# Side-chain replacements in a minibinder against a MIP18 family-like domain-containing protein

The target was a MIP18 family-like domain-containing protein from Sphingobacteriaceae.

Target sequence: MENFDITDHLSFMKAEILETLRLVMDPELHVNIIDLGLVYGVKIDEPEKQINIEMTLSSSYCPMGESILSAVKNCIEGHYAGFTANVELVWEPVWSYHNITEEGKKLLGI

Starting binder: SIPALERELEELLREAEPFEDDPNVKRLTDYIRELARSWRRRYRPRADRGDAQAANMYTRRLRLWIRWMRQLLPHLRRRAQ

A model of the two together, with the target as the first chain:
């Protein structure tokens, strides 16, 4: 279980990173990857200046997958100077439409 | 509105100043101040020119920071008792 402390700047930074990732859009659905539920985790290694993003795609047969992963890396590195972003593509747990947030549902019209 | 949210954040940060002798609190509040300056510089001019995406992103960020501060302050006050 992750350590959560309201006074901890790394906990705050994780919340910040998740909001920043809303800038990254799925080019087919035109909804950000956070509201599609594609991001499974964010870990910050402050000594090594690394931000590790664990995420998936809506299908293992997604032709835009490399573009999305590159956009995540560029987005993070553009907003957090000095940090290297590492984006890990995972397939477990399997993504489904149940991962979509309430905001994502509004954006999709469902 | 963005100016109203900016004023609210400034007030909350001011209210946290008495607790900043704790270095963890100071590190967090200074980080929020740094982000506020950086995001204002990056997105406020675009929002003022009518860029709806920039305005939305900056508004959401201000609300995130305000929400965090509103949880932080009661915690700090209870801890000080």
């Amino acid at each position: 279980m992750e350590n959560f402390d309201i006074t901890d700047h790394l906990s705050f930074m994780k919340a910040e990173i998740l909001e920043t990732l809303r800038l990254v859009m799925d080019p087919e659905l035109h909804v950000n990857i956070i509201d599609l539920g594609l991001v499974y985790g964010v870990k910050i290694d402050e000594p090594e200046k690394q931000i590790n993003i664990e995420m998936t795609l809506s299908s293992s047969y997604c032709p835009m997958g490399e573009s999305i992963l590159s956009a995540v890396k560029n987005c993070i590195e553009g907003h957090y100077a000095g940090f290297t972003a590492n984006v890990e593509l995972v397939w477990e747990p399997v993504w489904s439409y149940h991962n979509i947030t309430e905001e994502g549902k509004k954006l999709l019209g469902i | 509105s963005i100016p109203a949210l900016e004023r609210e954040l400034e007030e909350l940060l001011r209210e946290a100043e008495p607790f900043e002798d704790d270095p963890n609190v100071k590190r967090l509040t200074d980080y929020i101040r740094e982000l506020a300056r950086s995001w204002r510089r990056r997105y406020r001019p675009r929002a003022d020119r009518g860029d709806a995406q920039a305005a939305n992103m900056y508004t959401r960020r201000l609300r995130l920071w305000i929400r965090w501060m509103r949880q932080l302050l009661p915690h700090l006050r209870r801890r000080a008792q």

Every structure and outcome here reflects a computed view of the interface, not a laboratory measurement.

## W68I

Replacing W68 in binder helix 3 with isoleucine was expected to hurt badly. The tryptophan had lain against target F4, I6, S11, F12 and A15 and hydrogen-bonded to the backbone of target I6. The variant could not be placed reliably on the target, probably because isoleucine offers neither the broad ring nor its hydrogen-bond donor. The starting sequence remained the working design.

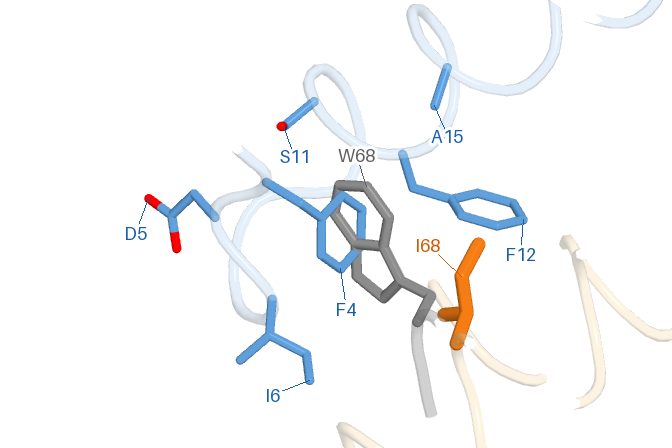
W68I near target F4, I6, S11, F12 and A15, with the old side chain gray, the new one orange and target residues blue. The close-ups each come from a single predicted structure, whose polar contacts are dashed; the text counts only contacts that most of the models share.

## L64Y

L64Y, also in helix 3, was expected to hurt. Tyrosine kept the leucine's contacts with target E16 and E19 and added target A15, but binder W65 no longer rested against target E16. The larger ring may have crowded its neighbor, and leucine stayed.

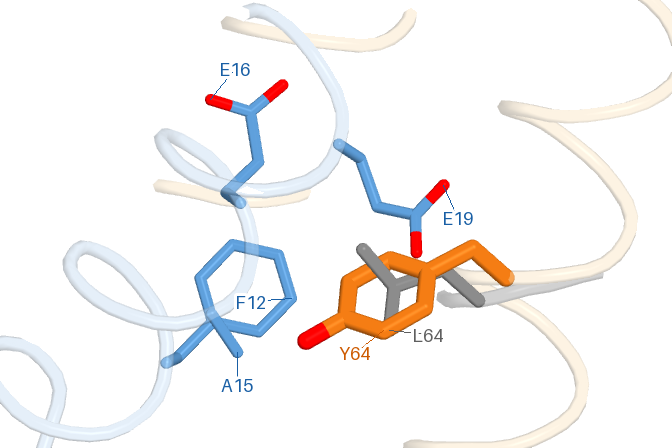
L64Y beside target F12, A15, E16 and E19.

## Y43H and L72R

Together, Y43H in helix 2 and L72R in helix 3 were expected to hurt severely. Binder Y43 had hydrogen-bonded to target H79, while binder L72 had covered target I6 and T7. No dependable arrangement of the complex emerged. A shorter reach at 43 or a charge against a nonpolar patch at 72 could have been responsible, and both replacements were dropped.

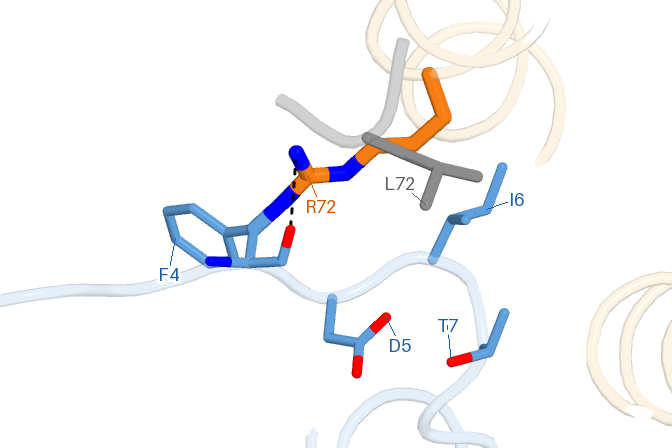
L72R beside target F4, D5, I6 and T7.

## I32K

The helix 2 replacement I32K was expected to hurt a great deal and was not kept. Isoleucine had sat against target F12, whereas lysine formed a salt bridge with target E16. Binder Y31 and L35 picked up target Y80, but binder L35 and W65 lost target F12, and binder W68 lost its backbone hydrogen bond. The new charge pair apparently could not make up for disturbed packing around the phenylalanine.

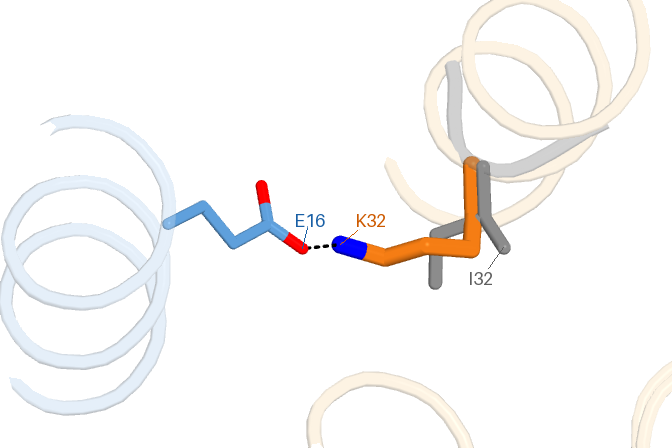
I32K and target E16, with the old binder laid onto the new pose.

## L35S and W65A

Combining L35S in helix 2 with W65A in helix 3 was expected to help greatly. Both original side chains had contacted target F12 and E16, with the tryptophan also hydrogen-bonding to the glutamate. Serine only grazed those residues, and alanine retained just target F12.

Binder W39, however, now lay against target F12 and hydrogen-bonded to target E16. Binder Y31 also gained target H9, while binder L64 lost target E19. Removing bulk plausibly let W39 take over the other tryptophan's role, although neither replacement could be credited alone. This variant became the working design.

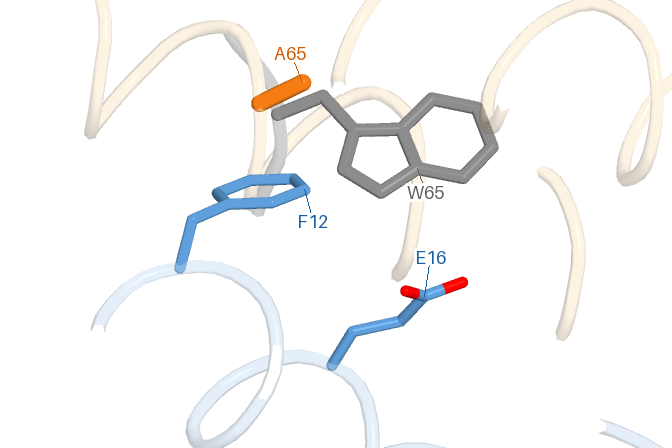
W65A beside target F12 and E16.

## L64H

On that new background, L64H was expected to hurt. Histidine touched target F12, A15 and E16 just as leucine had, and binder R61 gained a hydrogen bond to the backbone of target E16, so the contacts did not explain the result. Taken with L64Y, it suggested that an aliphatic side chain suited this site better than a ring bearing polar groups. Leucine stayed again.

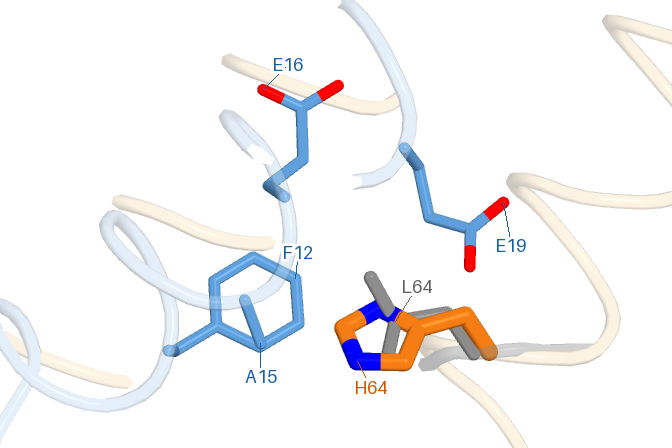
L64H beside target F12, A15, E16 and E19.

## L28V and S35N

The helix 2 pair L28V and S35N was expected to hurt and was set aside. Valine preserved the leucine's contacts with target T7 and H9 but fell short of target F12. Asparagine, like serine, hardly engaged the target. Reduced cover over the phenylalanine was a likely cause, though added bulk at 35 could also have mattered.

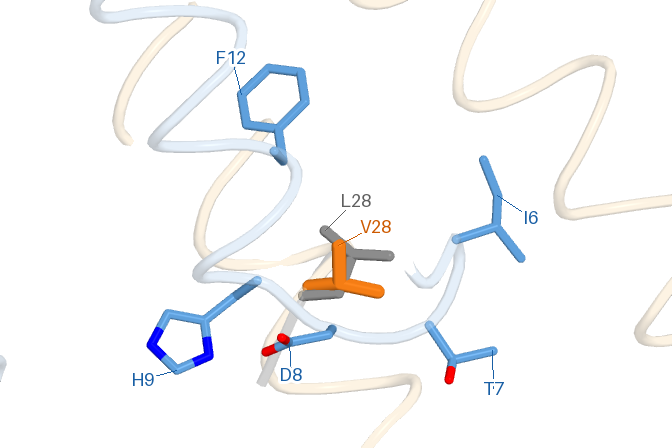
L28V beside target T7, H9 and F12.

## R60Q and W68F

Making R60Q and W68F together in helix 3 was expected to hurt substantially. Binder R60 had formed salt bridges with target E19 and E103, despite lying against the like-charged target R22, whereas glutamine merely brushed target E19. Phenylalanine at 68 kept target I6, S11 and F12 but gave up target F4 and the backbone hydrogen bond. Binder L28 also lost target F12, and binder Q71 lost target I6. Either the missing charge or the smaller ring could have been costly, and neither was carried forward.

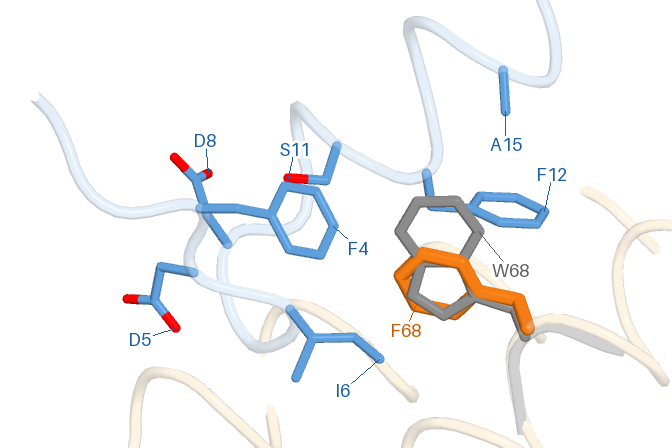
W68F beside target F4, I6, S11 and F12.

## R61L

R61L in helix 3 was expected to help. In the working design, the arginine had contacted target E19 and T20 and hydrogen-bonded to the latter. Leucine made only glancing contact, but binder M57, a helical turn away, gained packing against target E19 and R22. The benefit may therefore have been indirect, with the shorter side chain letting this stretch of helix settle differently. R61L joined L35S and W65A in the working design.

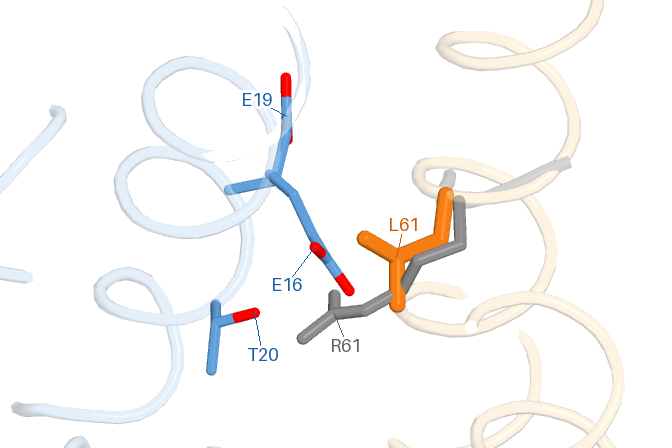
R61L beside target E16, E19 and T20.

## H75Q and L76R

H75Q with L76R, near the end of helix 3, was expected to make little difference. The histidine's packing on target I6 faded to a light touch with glutamine, position 76 stayed marginal to target T7, and binder L72 lost that threonine. These outer contacts appeared dispensable. The working design was unchanged.

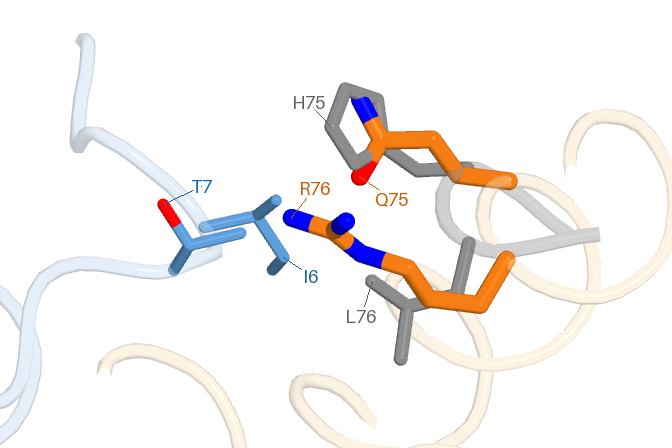
H75Q and L76R beside target I6 and T7.

## N24L

In helix 2, N24L was expected neither to help nor to hurt, and it was not adopted. Both side chains only skimmed target T7, which probably left leucine little to bury. Binder R27 gained a salt bridge with target E46 to no evident benefit, as often happens when water competes for a charge pair.

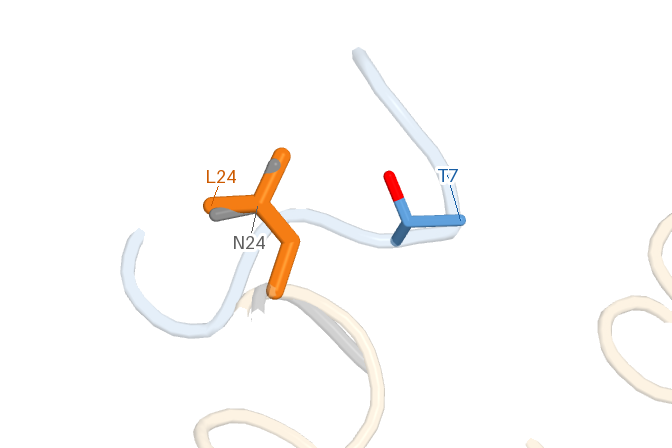
N24L beside target T7.

## R67H and Q71I

The helix 3 replacements R67H and Q71I were expected to be roughly neutral together. Neither arginine nor histidine at 67 held a lasting target contact, and isoleucine at 71 leaned on target I6 as glutamine had. The more hydrophobic contact brought no apparent advantage in this pairing, and neither replacement was kept.

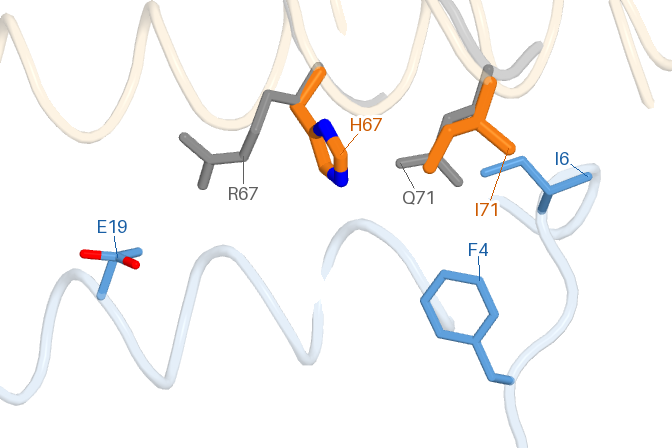
Q71I and R67H with target F4, I6 and E19.

## R42K

No real change was expected from R42K in helix 2. Lysine still rested against target H79 but lacked the arginine's hydrogen bond to the backbone of target G78. That bond seemed to contribute little as long as a long, positive side chain remained. The working design retained arginine.

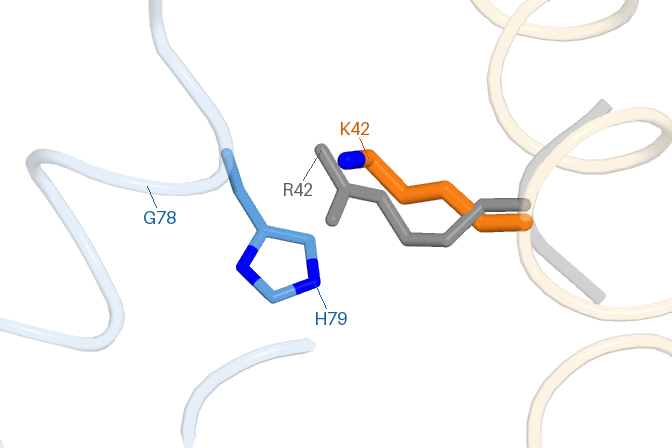
R42K beside target G78 and H79.

## A65G

A65G was expected to leave the design about level. Without the methyl group, this helix 3 position scarcely reached target F12, while binder S35 gained a hydrogen bond to target E16. The changes may have offset each other, or both may have been minor. Alanine, generally the better helix former, stayed.

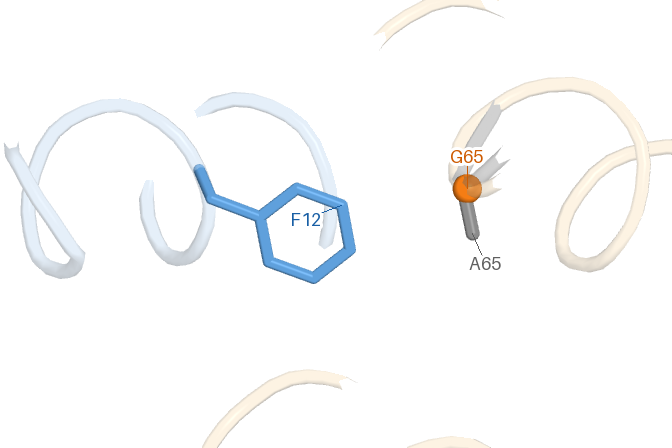
A65G beside target F12.

## W39R

The helix 2 variant W39R was expected to fare much like the working design. Tryptophan had packed against target F12 and E16 and hydrogen-bonded to the glutamate. Arginine instead made a salt bridge with target E16, lay against target H79, and hydrogen-bonded to that histidine's backbone and to target Y80. Binder S35 also gained a hydrogen bond to target E16. This polar network apparently compensated for the lost ring without improving on it, so tryptophan remained.

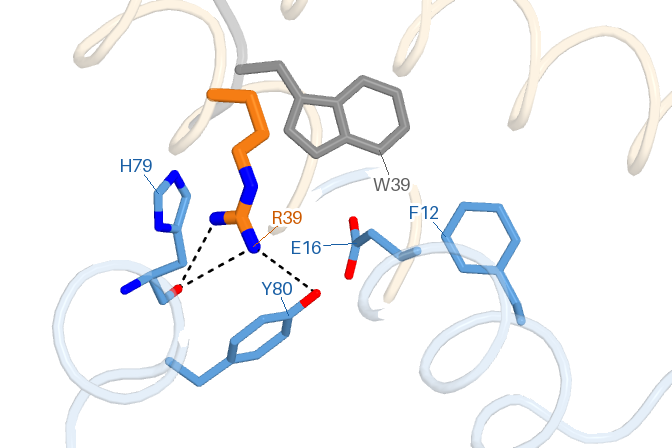
W39R among target F12, E16, H79 and Y80.

## R27H

R27H in helix 2 was expected to have little effect and was not carried forward. Histidine packed against target H9 as arginine had, suggesting that this contact did not depend on arginine's charge or length.

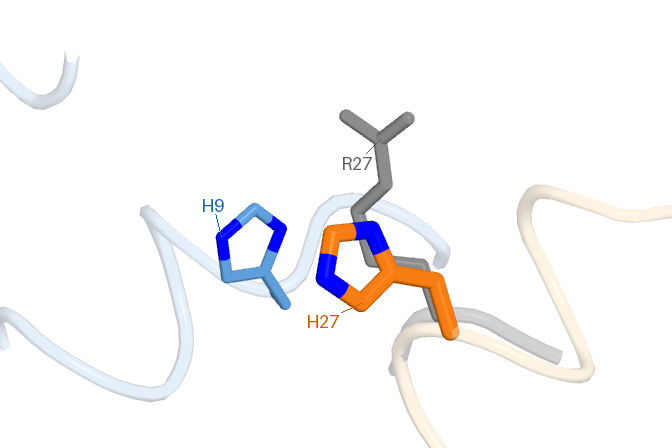
R27H beside target H9.

## The final design and what the target favored

The best design overall carried L35S, W65A and R61L, which together were expected to help greatly relative to the start. Its interface was predicted with confidence.

Final binder: SIPALERELEELLREAEPFEDDPNVKRLTDYIRESARSWRRRYRPRADRGDAQAANMYTRLLRLAIRWMRQLLPHLRRRAQ

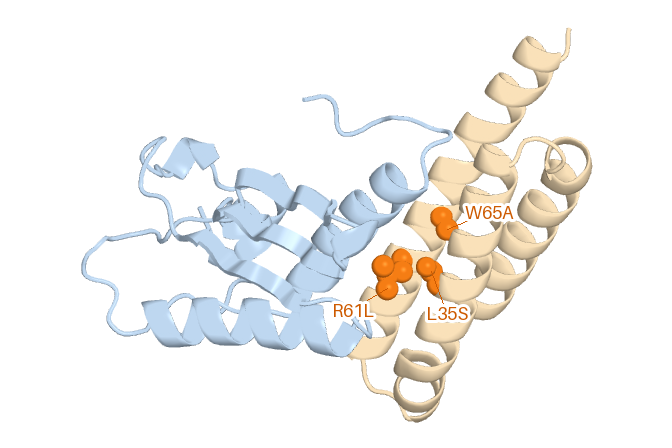
The whole final complex, with the target pale blue, the binder pale orange and side chains that differ from the start as orange spheres.

The predictions favored nonpolar cover over target F12 and the nearby loop containing target F4, I6 and T7. On the binder, that meant tryptophan at 68, with its broad ring and hydrogen bond to the target backbone, and aliphatic side chains at 32 and 64. Binder L28 and L72 extended this patch, while binder Y43 hydrogen-bonded to target H79 and binder R60 paired with target E19. Those four looked worth preserving, although each was changed only alongside another position.

Near target E16, the predictions preferred small side chains at binder 35 and 65 as a pair, and leucine over arginine at 61. Either tryptophan or arginine at binder 39 could partner the glutamate. Binder positions 24, 27, 42, 67, 71, 75 and 76 tolerated the replacements tried but offered no gain.

The choices to avoid, on this computed evidence, were a smaller side chain at 68, a charge at 32 and polar rings at 64, and more broadly any new polar contact bought by loosening the packing of several binder residues around target F12.